# Designing a minibinder for a Scalindua integral membrane protein

The target is an integral membrane protein from Scalindua, possibly a single domain of it: MAEENVTNLTADVDVKGTIKFGKVMKIEGKFEGELESNEGELIIGKAGAIKANVKVKNAAIEGRVDGNIFASERVVLKQKAQLIGDLQAKTLVIEEGVVFVGQCNVNPNGMKPEKQTFGEVKKEEKKNIISR

The starting minibinder is: NEEEEEEESFLNYNFVMYELKKLLPKKLYLKRAEISQDKNGKPRLILILKNESGDKKKAEKKAKEIKKFFEKKGFEVKITVQ

Modelled complex:
């Protein structure tokens, strides 16, 4: 029997942690932490509310996201979606009623989420060098 | 290097939405916006506006004003009024 190829966290679930997934993940409950998928799509349903850093290929948001979204391709903020935080994508689609507070970078070439400094960051040497 | 500061105009969405809020008159609503870049890296803006004013000519004139505004800011713009 075929199972869905979609991993679904239903509305009564509350999870903290890091999830790496391969294809499609749908969240209809609460999640806090990190969500990563190189080639997958994250879907936040209407009842979904996450506080997380997200690194995916595509994302479709109907619920609430507080945090940063890095998508290598497309982000769709569906009707009445709420996003507080920064967003990077190659294409951003915004439907009516969306509330987005934060910064958005639509850039097909600078989508590297790296520069997670190896931790030894010189403090304020030259504050304006390149942010980190 | 090559073009030295194409870095993060991460204000594109905030700028677009802020200006749209100011430019859209009553009864002309943003139904959908798509922000992307073309092959050459030029920012691209596609808007679908919903006109509920009953005055089609006024809405189309406003849409042309909005298009010109963003074109002056470097966007390639297409606007459809429904």
């Amino acid at each position: 029997m075929a199972e869905e190829n979609v991993t679904n966290l239903t509305a009564d679930v509350d999870v903290k942690g890091t999830i790496k997934f391969g294809k499609v993940m749908k969240i209809e409950g609460k999640f806090e932490g990190e969500l990563e998928s190189n080639e997958g799509e994250l879907i936040i349903g209407k009842a979904g509310a996450i506080k997380a850093n997200v690194k995916v290929k595509n994302a479709a948001i109907e619920g609430r996201v507080d945090g940063n979204i890095f998508a290598s391709e497309r982000v769709v903020l569906k009707q009445k979606a709420q996003l507080i935080g920064d967003l990077q994508a190659k294409t951003l689609v915004i439907e009516e009623g969306v509330v987005f507070v934060g910064q958005c970078n639509v850039n097909p070439n600078g989508m590297k989420p790296e520069k997670q400094t190896f931790g030894e960051v010189k403090k304020e040497e030259k504050k304006n060098i390149i942010s980190r | 290097n090559e073009e030295e500061e194409e870095e993060e105009s991460f204000l594109n969405y905030n700028f677009v939405m802020y200006e749209l809020k100011k430019l859209l008159p009553k009864k002309l609503y943003l139904k959908r916006a798509e922000i992307s870049q073309d092959k050459n890296g030029k920012p691209r803006l596609i808007l679908i506006l919903k006109n509920e004013s009953g005055d089609k000519k006024k809405a189309e004139k406003k849409a042309k004003e909005i298009k010109k505004f963003f074109e002056k800011k470097g966007f390639e713009v297409k606007i459809t009024v429904q």

Every structure and every effect on binding described here comes from computation, not from measurement.

1. What happens when the starting binder takes the swaps R32->K/E34->F, both in its first strand? Result: The modelled interaction gets weaker, and the starting design remains the parent sequence. In the parent, binder R32 lies against target V93 and forms a salt bridge with target E95, while binder E34 rests on target T91 and V93. The variant cannot be placed reliably, so its contacts are unknown. Lysine may reach E95 less well, or phenylalanine may suit this surface poorly, but the two effects cannot be separated.

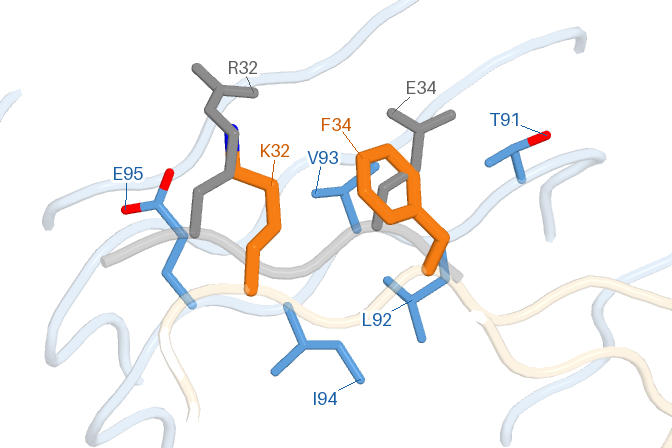
R32->K/E34->F beside target T91, L92, V93, I94 and E95, with old side chains in gray, new ones in orange and target residues in blue. Each close-up shows one of several predicted models, with close polar atoms joined by dashes; the text follows the consensus of the predictions, so the two can differ.

2. How does the binder fare with E6->R/E34->A, in the N-terminal loop and the first strand? Result: The pair is predicted to destabilize the complex and is dropped. Binder E6 has no lasting contact to lose, whereas alanine at 34 removes most of the side chain that covers target T91 and V93. Position 34, changed in both variants so far, is the likelier cause. That is only an inference, since the swaps come together and no dependable pose emerges.

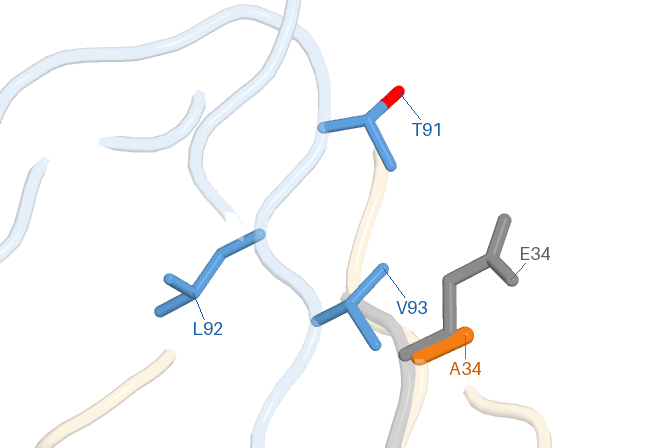
E34->A, laid onto the earlier pose, with target T91, L92 and V93.

3. What does Q37->Y do, further along the binder's first strand? Result: The modelled interaction is about as strong as before, and the parent sequence stays. Glutamine hydrogen-bonds to the backbone of target V106 and touches P108; tyrosine instead lies against target V106, N107 and P108. The pose moves, and binder N14 loses its hydrogen bond to the backbone of target G102. Broader packing seems to offset the lost polar contacts.

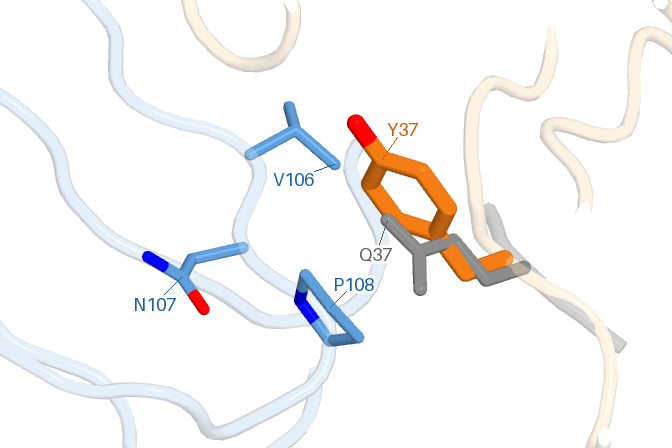
Q37->Y with target V106, N107 and P108, the old binder laid onto the new pose.

4. What follows from Y13->L/L30->K, in the binder's first helix and first strand? Result: The modelled interaction gets much weaker, so neither swap is kept. Binder Y13 sits on a largely hydrophobic patch of target L92, I94, F100 and C104, while binder L30 only grazes target E96. The variant has no trustworthy pose. Leucine might cover the patch less fully than an aromatic ring, but this pair cannot show which swap is responsible.

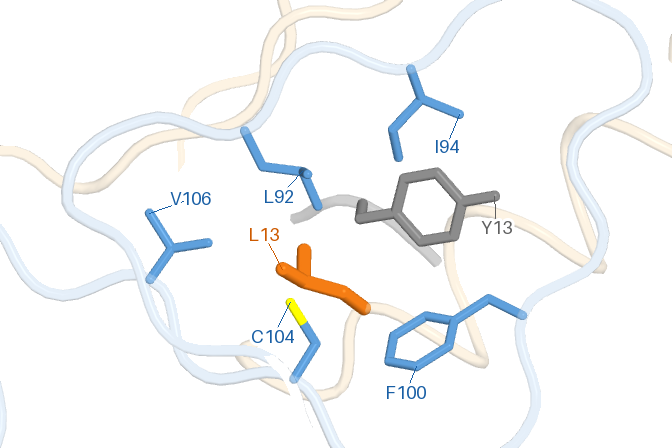
Y13->L with target L92, I94, F100, C104 and V106.

5. Does K50->R, in the binder's second strand, make a difference? Result: It is predicted to stabilize the complex, and this variant becomes the parent sequence. The lysine has no persistent partner on the target, but the arginine forms a salt bridge with target E96 as the pose adjusts. Both are positively charged, so the gain probably comes from arginine's longer reach and its guanidinium group, which pairs well with a carboxylate.

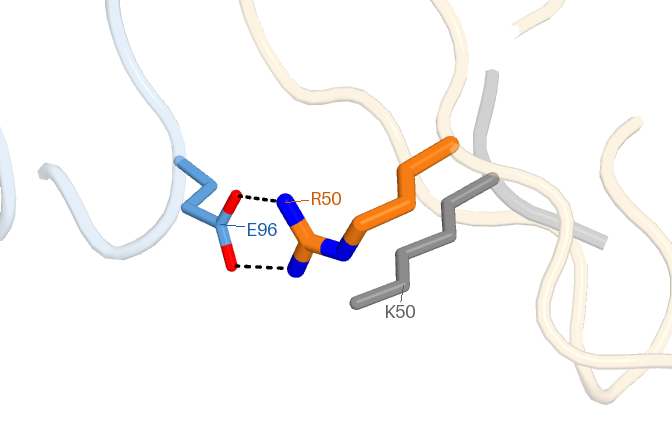
K50->R with target E96.

6. What is the effect of A33->H in the binder's first strand? Result: Predicted stability hardly changes, and the swap is not adopted. Both residues make the same backbone-to-backbone hydrogen bond with target I94. Histidine also leans on I94, and binder L11 comes to touch target V106, yet the added contacts bring no clear benefit. What matters most here may be the main chain.

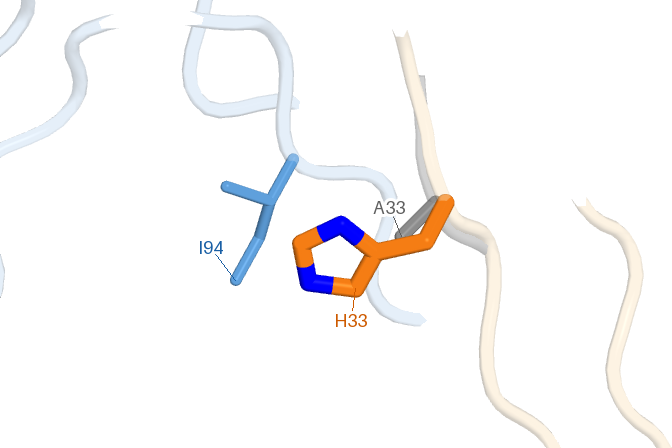
A33->H with target I94.

7. How does L30->K behave alone in the binder's first strand? Result: It is predicted to destabilize the complex severely and is discarded. Leucine only brushes target E96, and a lysine near that acid might look attractive, but no credible pose is found. So slight a contact does not explain the loss; L30 may instead support the binder's own fold. This swap could also account for variant 4, leaving the effect of Y13->L unresolved.

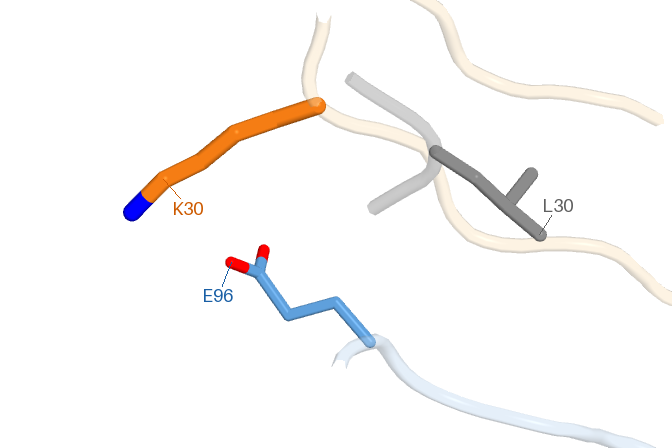
L30->K, laid onto the earlier pose, with target E96.

8. What comes of E6->A/L11->N, both in the binder's N-terminal loop? Result: The modelled interaction gets stronger, and both swaps join K50->R in the parent sequence. Position 6 stays out of steady contact. Binder L11 has no regular partner either, while the new asparagine just reaches target C104 in a shifted pose. That light touch is a thin explanation, and neither swap can take the credit alone.

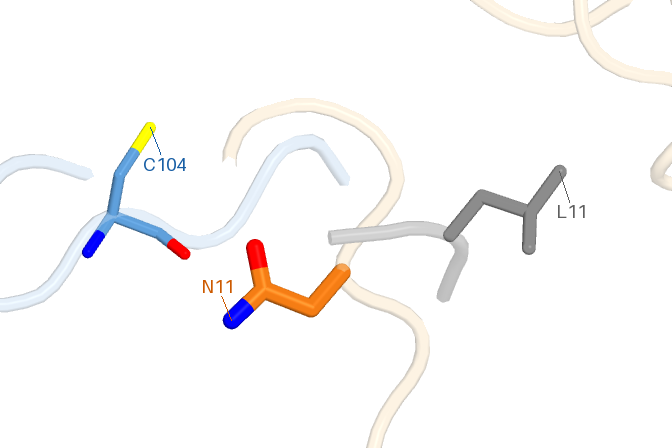
L11->N with target C104, the old binder laid onto the new pose.

9. How does the complex respond to E34->L in the binder's first strand? Result: The modelled interaction weakens, and glutamate is retained. In the current parent, binder E34 forms a salt bridge with target R74 as well as resting on T91 and V93. Leucine preserves the packing but cannot pair with the charge. The pose shifts, and even relief of the like-charge approach between binder R32 and target R74 does not compensate. This single swap suggests that the acid matters, in keeping with variants 1 and 2.

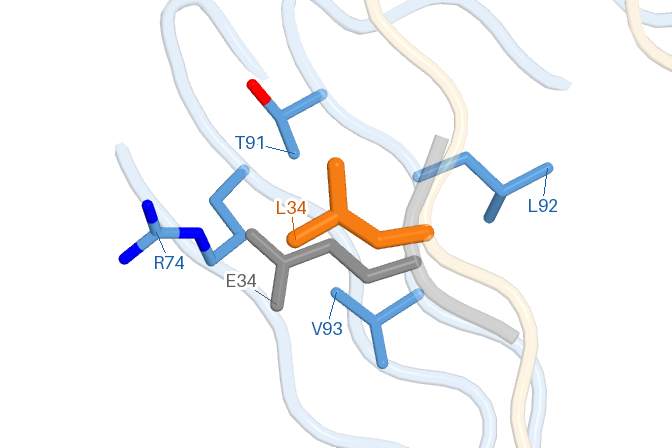
E34->L with target R74, T91, L92 and V93.

10. What about I35->L, the next residue in that binder strand? Result: The swap is predicted to be roughly neutral, leaving the parent sequence unchanged. The pose moves, but either residue hydrogen-bonds through its backbone to that of target L92. A main-chain bond can plausibly survive an exchange between such similar hydrophobic side chains.

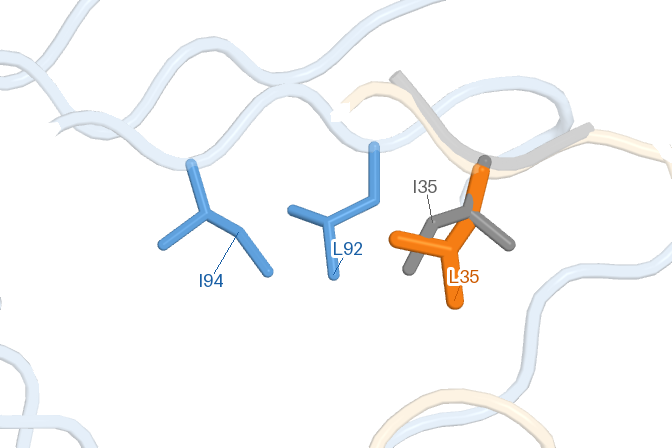
I35->L with target L92 and I94.

11. What does E7->L do in the binder's N-terminal loop? Result: The modelled interaction holds about level, and the swap is set aside. Although the pose changes, neither glutamate nor leucine engages the target consistently. A hydrophobic side chain presumably gains little without a surface to settle on.

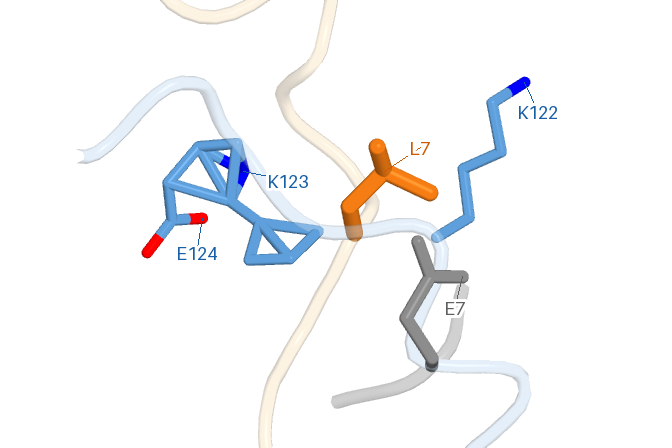
E7->L with target K122, K123 and E124, the old binder laid onto the new pose.

12. What happens with N12->I, in the binder's first helix? Result: The modelled interaction gets much stronger, and this variant is the new parent sequence. Asparagine makes no stable contact, whereas isoleucine nestles against target V106. The pose shifts, and binder R32 gains packing against target E95. A branched nonpolar side chain suits valine, and probably extends the hydrophobic contact made by the neighbouring binder Y13.

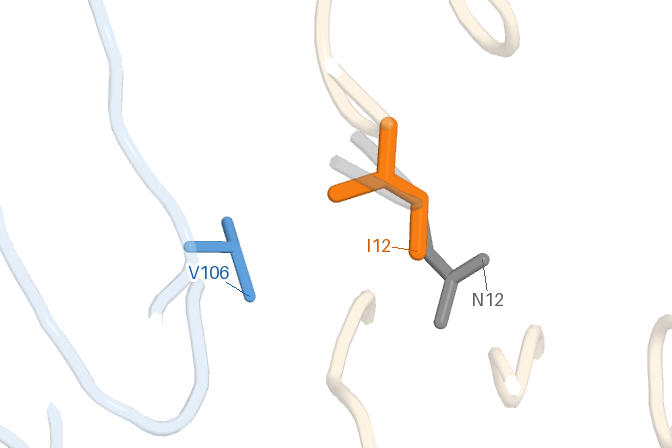
N12->I with target V106.

13. How does the binder do with E7->A/K58->R, in its N-terminal loop and second helix? Result: No appreciable change in stability is predicted, so neither swap is carried forward. Binder E7 now skims target F118, a contact alanine lacks, and position 58 has no steady partner with either residue. In the shifted pose, binder Q37 loses its hydrogen bond to the backbone of target V106, apparently at little net cost.

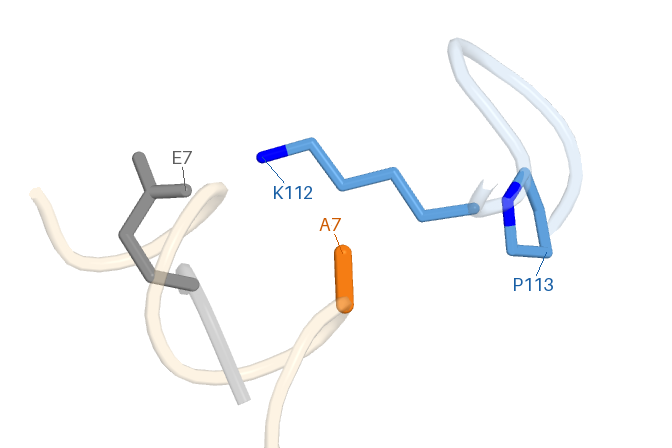
E7->A with target K112 and P113, the old binder laid onto the new pose.

14. What is the consequence of K26->P, in the loop before the binder's first strand? Result: The modelled interaction stays much the same, as does the parent sequence. Neither residue holds a contact with the target, and the loop seems to accommodate proline's constrained backbone. The pose moves and binder R32 no longer packs against target E95, without evident penalty.

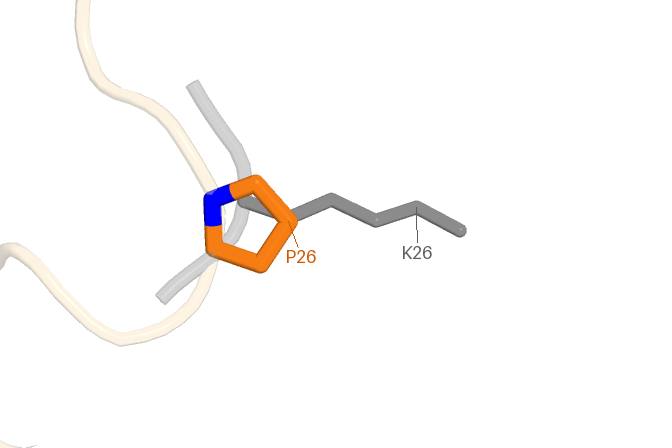
K26->P, with no target residue close enough to draw.

15. What do K72->R/V77->A do, in the binder's second helix and third strand? Result: Together they leave predicted stability about where it was, and they are not taken up. Neither position contacts the target steadily, before or after. The pose shifts and binder R32 again loses its packing on target E95, which suggests that this contact is a minor part of the gain in variant 12.

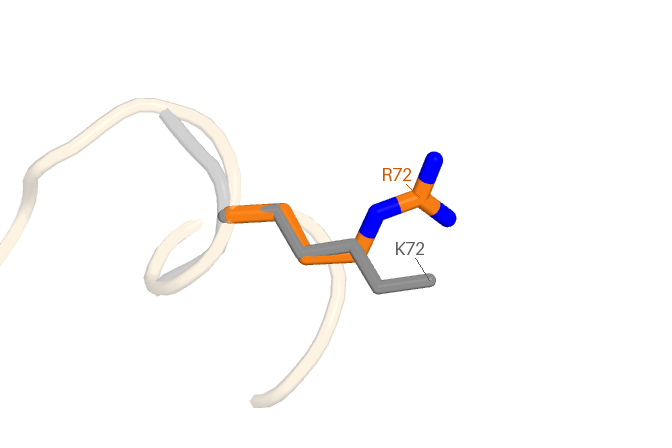
K72->R, the old binder laid onto the new pose, with no target residue close enough to draw.

16. What results from A33->V/E34->W, side by side in the binder's first strand? Result: The pair is predicted to destabilize the complex greatly, and the parent sequence stands. Valine keeps the backbone hydrogen bond to target I94. Tryptophan lies across target R74, T91 and V93, but the salt bridge to R74 is gone. In the altered pose, binder I35 gains contact with target V106 and binder R32 escapes the like charge of R74, yet neither makes up the deficit. Losing the acid fits every other variant at 34, though tryptophan's bulk or the valine may contribute.

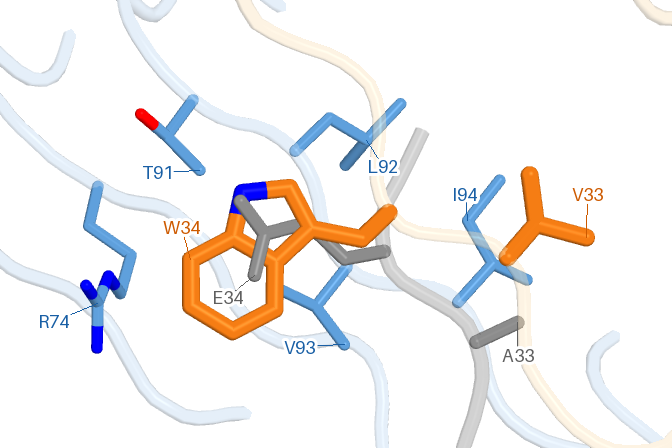
A33->V/E34->W with target R74, T91, L92, V93 and I94.

The best design overall is variant 12, which carries E6->A/L11->N/N12->I/K50->R. Its interface is modelled with confidence, and its predicted interaction is much stronger than that of the starting binder.

Its sequence is: NEEEEAEESFNIYNFVMYELKKLLPKKLYLKRAEISQDKNGKPRLILILRNESGDKKKAEKKAKEIKKFFEKKGFEVKITVQ

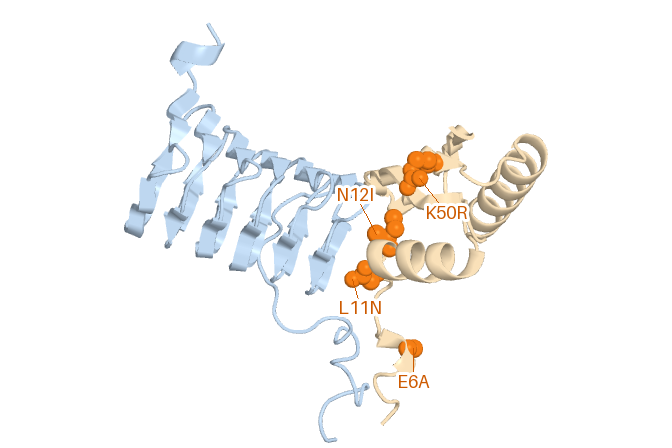
The whole final complex, with the target pale blue, the binder pale orange and side chains that differ from the start as orange spheres.

For this target, the predictions favor a binder strand whose residues 31, 33 and 35 pair through their backbones with target E96, I94 and L92. Beside it, they favor nonpolar cover: isoleucine at binder position 12 against target V106, with Y13 retained over target L92, F100 and C104. They also favor complementary charges, with glutamate at binder position 34 facing target R74 and arginine at 50 reaching target E96. Binder N11 adds a hydrogen bond to the backbone of target C104 in the final model, though its own contribution is not isolated. Binder R32, S36 and Q37 complete the interface, and 37 also tolerates tyrosine.

The predictions argue against lysine at binder position 30 and against trading the acid at 34 for a nonpolar or aromatic residue, even one that packs on the same surface. The swaps tried at binder positions 7, 26, 58, 72 and 77, which have little or no contact with the target, bring no clear predicted gain.